# Substitutions in a nanobody against a Bacteroidota uracil-DNA glycosylase-like protein

The target is a uracil-DNA glycosylase-like domain-containing protein from Bacteroidota.

Target sequence: MRKIAFDPIVNKDCKVLILGTMPSEESLRKQERYGHKSNQFWRIIFTLFGEELPDSYKEKSDFLIKKNIAIWDVLESCEGKGSLDSSIKNEKPNNFKKFFKEYPQIEHIFFTSKKAEEFYKKYVGFDTKKKFITLPSPSSANARMTLDQKIEQWKILAEIVNSY

Starting nanobody, numbered sequentially along the chain: QVQLVESGGGLVQPGGSLRLSCAASGFEFGLFTMYWVRQPPGKGLEWVSGITGTGSTQIYADSVEGRFTIIRDNDKKMVYLQMTSLKTEDTAVYYCAKGEGGTGSGSYDYEGQGTQVTVSS

All structures and outcomes here are computed predictions, and none has been confirmed by experiment.

## Round 1: p.Gly101Ser

The CDR3 substitution p.Gly101Ser underperforms the starting design in silico, so the start remains the incumbent. Serine adds a hydroxyl group and restricts the backbone more than glycine does. Neither design is placed reliably on the target, so contacts cannot explain the difference.

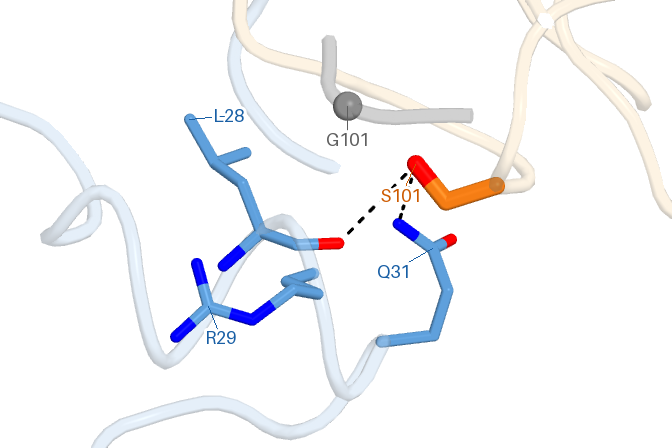
Close-up of p.Gly101Ser with the old binder laid onto the new pose, showing the old residue in gray, the new one in orange, and target Leu28, Arg29 and Gln31 in blue. Only one of the repeated predictions is pictured each time, with dashes for its possible hydrogen bonds; the text counts only contacts that most of the models share.

## Round 2: p.Glu28Tyr + p.Leu31Asn

With p.Glu28Tyr + p.Leu31Asn, predicted binding is weaker, and neither is kept. CDR1 trades an acid for an aromatic ring and a hydrophobic side chain for a polar amide. The binding geometry is uncertain before and after, and the two effects cannot be separated.

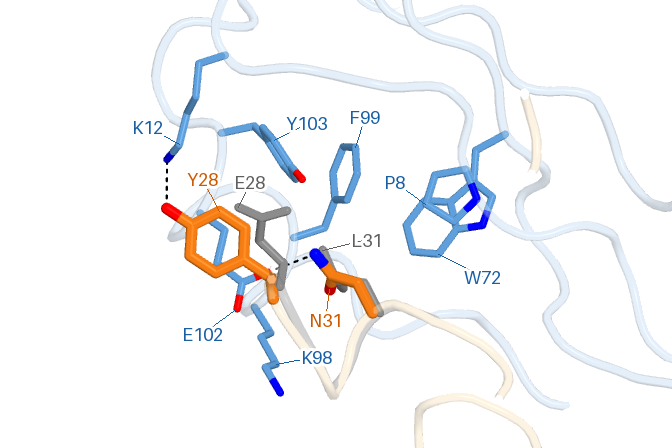
Close-up of p.Glu28Tyr + p.Leu31Asn with target residues including Pro8, Trp72, Phe99 and Glu102.

## Round 3: p.Ser56Gly

In CDR2, p.Ser56Gly is predicted to be deleterious, and Ser56 stays. Glycine removes a hydroxyl and loosens the backbone. Either could matter, but there is no dependable pose to show which.

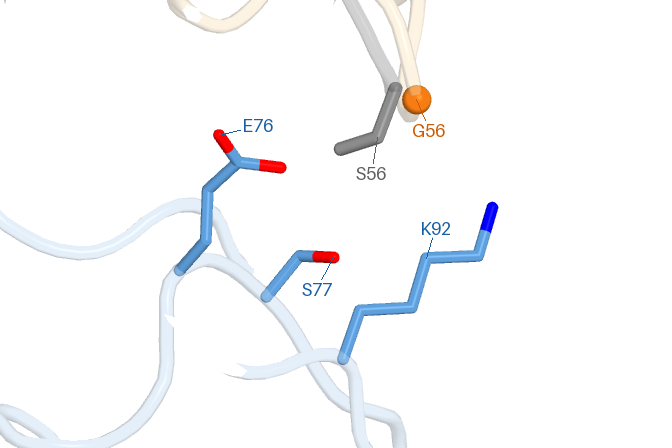
The site of p.Ser56Gly with target Glu76, Ser77 and Lys92.

## Round 4: p.Phe32Ile

The p.Phe32Ile variant is less likely to bind, by the model, and is set aside. Isoleucine keeps this CDR1 position hydrophobic, so the size or flatness of the ring may count. This is an inference from chemistry alone, since neither design docks convincingly.

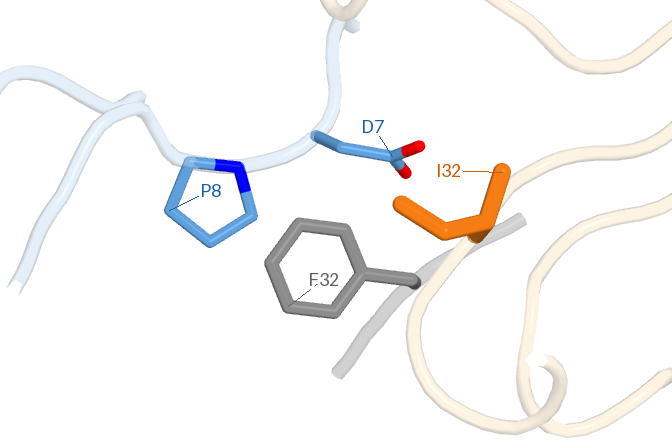
The site of p.Phe32Ile with target Asp7 and Pro8.

## Round 5: p.Leu31Val + p.Ser56Gly

Together, p.Leu31Val + p.Ser56Gly underperform in silico and are dropped. There are still no trustworthy contacts to compare. Glycine at binder position 56 is unfavorable by itself, so the result says little about the shorter, branched valine at 31.

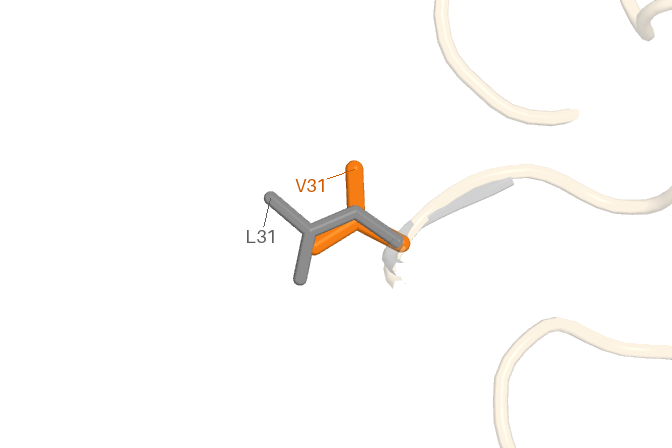
Close-up of p.Leu31Val with the old binder laid onto the new pose and no target residue near enough to draw.

## Round 6: p.Phe32Val + p.Ser105Leu

The pair p.Phe32Val + p.Ser105Leu weakens predicted binding, leaving the start as the incumbent. CDR1 again loses the ring at 32, while CDR3 gains a bulky hydrophobic group. This agrees with round 4, but with the pose unresolved and two changes at once, the cause stays open.

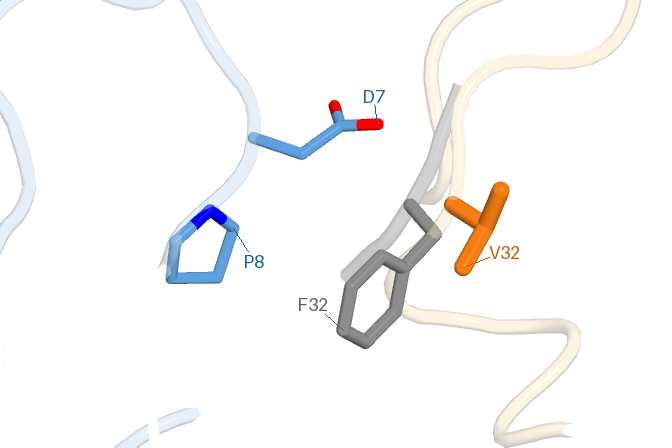
Close-up of p.Phe32Val with target Asp7 and Pro8.

## Round 7: p.Glu28Pro

With p.Glu28Pro, predicted binding is far stronger, and the variant becomes the incumbent. The previously unsettled nanobody now takes a well-defined position, with its Pro28 resting against Glu102 in a target helix.

The original glutamate would bring a negative charge toward that acidic residue, so removing it plausibly relieves repulsion. Proline also restricts the backbone and may hold CDR1 in a suitable shape. This round does not distinguish the two explanations.

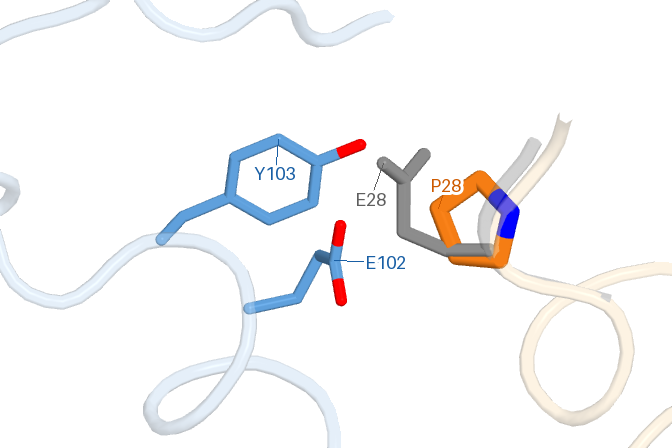
The site of p.Glu28Pro with target Glu102 and Tyr103.

## Round 8: p.Thr103Gly + p.Ser105Val

The CDR3 pair p.Thr103Gly + p.Ser105Val outperforms the incumbent by a wide margin in silico, and both are carried forward. Binder Thr103 only grazes target Gln31, Tyr57 and Ser61, whereas Gly103 forms a main-chain hydrogen bond with the backbone of target Asp7. Binder Ser105 has no consistent partner, while Val105 lies against target Ile4, a good match of aliphatic side chains.

Elsewhere, binder Thr57 stops packing against target Arg2, and the backbone of binder Gly102 loses its hydrogen bond to target Tyr57. The new contacts appear to outweigh these losses, though neither substitution can be credited alone.

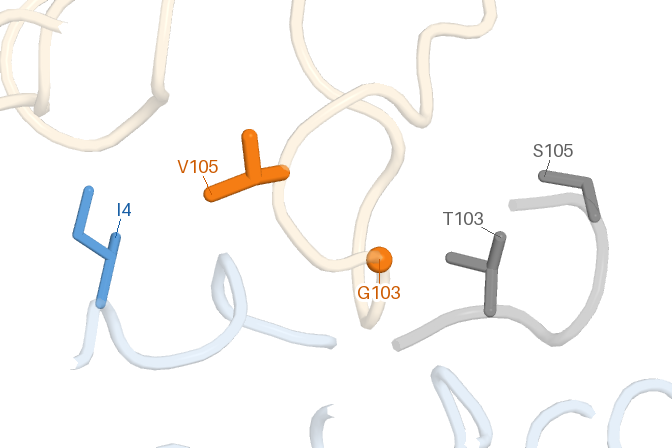
Close-up of p.Thr103Gly + p.Ser105Val with target Ile4, the old binder laid onto the new pose.

## Round 9: p.Leu31Trp + p.Ser56Ile

A variant carrying p.Leu31Trp + p.Ser56Ile is much less likely to bind, by the model, and is not kept. In the incumbent, Leu31 sits against target Lys98 and Phe99, and Ser56 hydrogen-bonds to target Glu76. The variant has no reliable placement. Isoleucine cannot replace the serine's hydrogen bond, and tryptophan may be too large for the leucine's site, so either could be responsible.

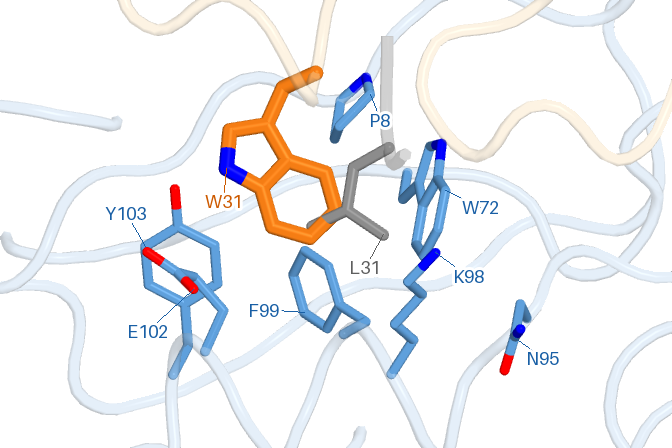
The site of p.Leu31Trp with target residues including Pro8, Trp72, Lys98 and Phe99.

## Round 10: p.Phe32Asn + p.Gly53Asn

The combination p.Phe32Asn + p.Gly53Asn is predicted to be strongly deleterious, so the incumbent stands. Its Phe32 covers target Asp7 and Pro8, and its Gly53 backbone hydrogen-bonds to target Glu76. With the two asparagines, the docking becomes uncertain. A small amide is probably a poor replacement for a ring lying against proline, and a side chain at 53 may crowd or distort the CDR2 turn.

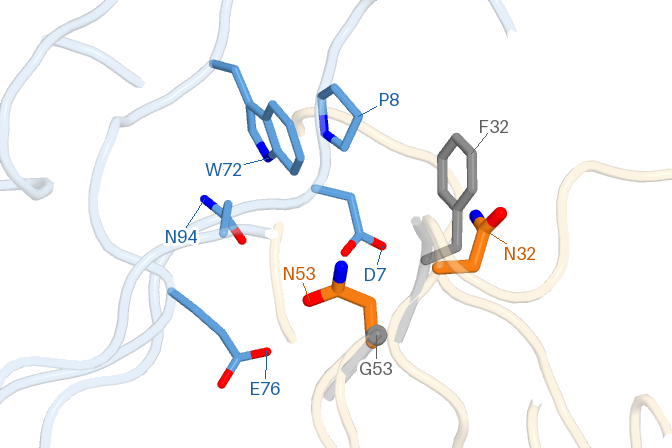
Close-up of p.Phe32Asn + p.Gly53Asn with target Asp7, Pro8, Trp72, Glu76 and Asn94.

## Round 11: p.Gly102Arg + p.Gly103Arg

With p.Gly102Arg + p.Gly103Arg, the design outperforms the incumbent in silico and replaces it. The glycines make backbone-to-backbone hydrogen bonds, both with target Asp7 and Gly102 also with target Pro8. The arginines exchange these for different partners.

Binder Arg102 lies along a target helix at Tyr57 and Ser61 and forms a salt bridge with its Asp62. It hydrogen-bonds to target Ser61, to the backbone of target Lys58 and, through its own backbone, to target Tyr57. Binder Arg103 leans on target Gln31 and Tyr57 and hydrogen-bonds to the Gln31 backbone. The backbone of binder Gly101 also gains a hydrogen bond to target Arg33.

Arginine offers a long stem for packing and a charged tip for polar bonds. Together the gains seem to offset the nearness of Arg102 to the positive charge of target Lys58.

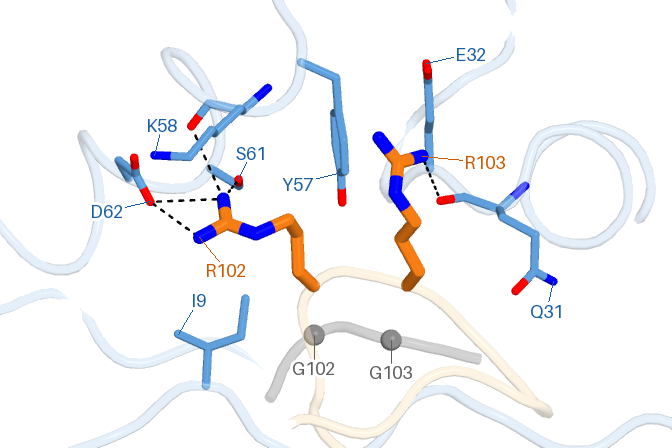
Close-up of p.Gly102Arg + p.Gly103Arg with target residues including Gln31, Tyr57, Lys58, Ser61 and Asp62.

## Round 12: p.Pro28Tyr + p.Val105Ser

After p.Pro28Tyr + p.Val105Ser, predicted binding is far weaker, and both are discarded. The incumbent's Pro28 fits against target Glu102 and Tyr103, and its Val105 against target Ile4, but the variant cannot be placed with confidence. Tyrosine is bulkier than proline and lacks its backbone constraint, while serine offers little hydrophobic surface. Both contacts probably suffer, in unknown proportion.

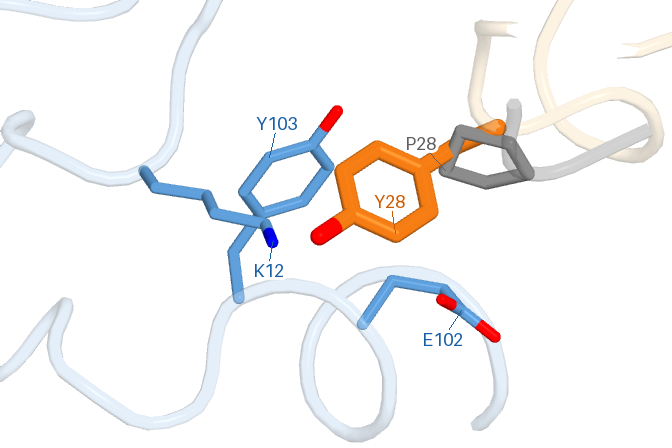
The site of p.Pro28Tyr with target Lys12, Glu102 and Tyr103.

## Round 13: p.Leu31Phe

The substitution p.Leu31Phe is predicted to be neutral, and the incumbent keeps Leu31. Phenylalanine preserves the contacts with target Lys98 and Phe99 and also reaches target Pro8, Trp72 and Glu102. The site apparently has room for a phenyl ring, but the contacts do not explain why the wider footprint brings no gain.

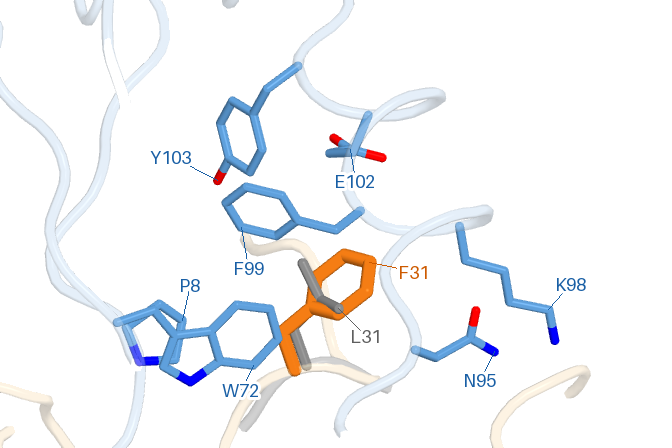
Close-up of p.Leu31Phe with target residues including Pro8, Trp72, Lys98, Phe99 and Glu102.

## Round 14: p.Gly101Asp

On its own, p.Gly101Asp makes the design far less likely to bind, by the model, so Gly101 stays. The glycine's backbone hydrogen-bonds to target Arg33, whereas the aspartate variant has no dependable pose. An acid might seem a natural partner for arginine, but serine is also unfavorable here in round 1, which suggests a need for glycine's small size or backbone freedom. Repulsion from target Asp7 could add to the cost.

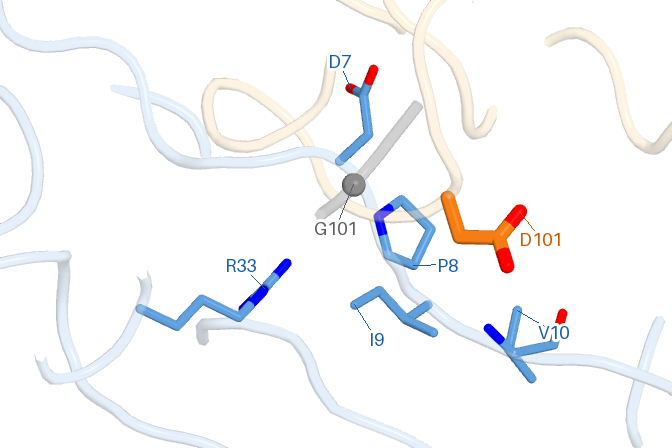
The p.Gly101Asp variant laid onto the earlier design's pose, with target Asp7, Pro8, Ile9, Val10 and Arg33.

## Round 15: p.Ser56Ala + p.Thr57Asn

The CDR2 pair p.Ser56Ala + p.Thr57Asn underperforms in silico and is not adopted. Binder Ala56 still touches target Lys92 but loses the hydrogen bond to target Glu76. Binder Asn57 keeps threonine's hydrogen bonds to target Arg2 and Ser77 but no longer packs against target Ile4. A new contact between binder Thr54 and target Lys92 apparently does not compensate. Either loss could contribute, and the missing hydroxyl at 56 is consistent with round 3.

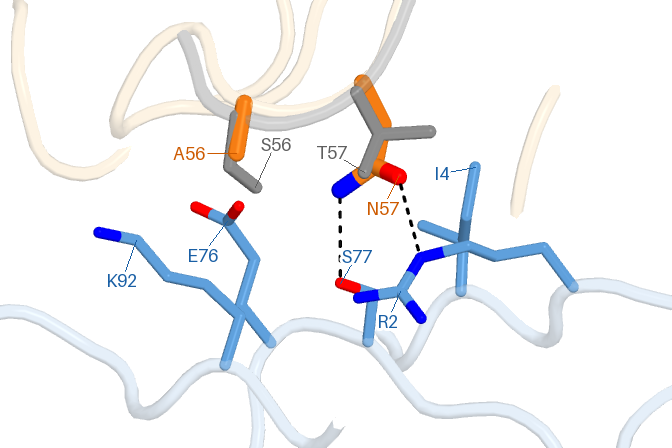
Close-up of p.Ser56Ala + p.Thr57Asn with target Arg2, Ile4, Glu76, Ser77 and Lys92.

## The resulting design

The best design overall is the incumbent from round 11, which differs from the start by p.Glu28Pro + p.Gly102Arg + p.Thr103Arg + p.Ser105Val. Its interface is modelled with confidence, and its predicted binding is far stronger than the start's.

Final sequence: QVQLVESGGGLVQPGGSLRLSCAASGFPFGLFTMYWVRQPPGKGLEWVSGITGTGSTQIYADSVEGRFTIIRDNDKKMVYLQMTSLKTEDTAVYYCAKGEGRRGVGSYDYEGQGTQVTVSS

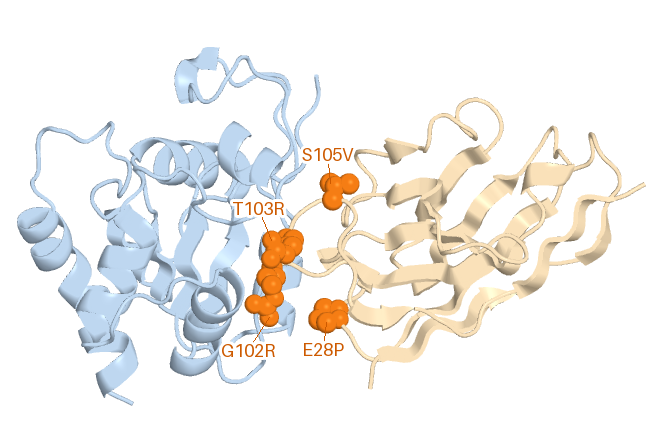
The whole final complex, with the target in pale blue, the binder in pale orange and the side chains that differ from the start as orange spheres.

## What the predictions favor against this target

In CDR1, the predictions favor proline at 28 against target Glu102 and Tyr103, the only gain traced to a single substitution. Position 31 accepts leucine or phenylalanine against target Lys98 and Phe99. Position 32 does best with its aromatic ring over target Asp7 and Pro8, beside binder Thr33, which hydrogen-bonds to that aspartate.

In CDR2, they favor small hydrogen-bond donors around target Glu76, supplied by binder Thr52, Thr54, Ser56 and the Gly53 backbone. Binder Thr57 bonds to target Arg2 and Ser77, and joins binder Thr52, Ile59 and CDR3's Val105 in packing around target Ile4. Elsewhere in CDR3, they favor glycine at 101 and the arginine pair at 102 and 103, reaching target Gln31 and the helix from Tyr57 to Asp62.

They disfavor glutamate at binder position 28, isoleucine at 32, glycine at 56, and serine or aspartate at 101. Tyrosine at 28, tryptophan at 31, asparagine at 32 or 53, isoleucine at 56 and serine at 105 also warrant caution, although their large predicted losses come only from paired substitutions.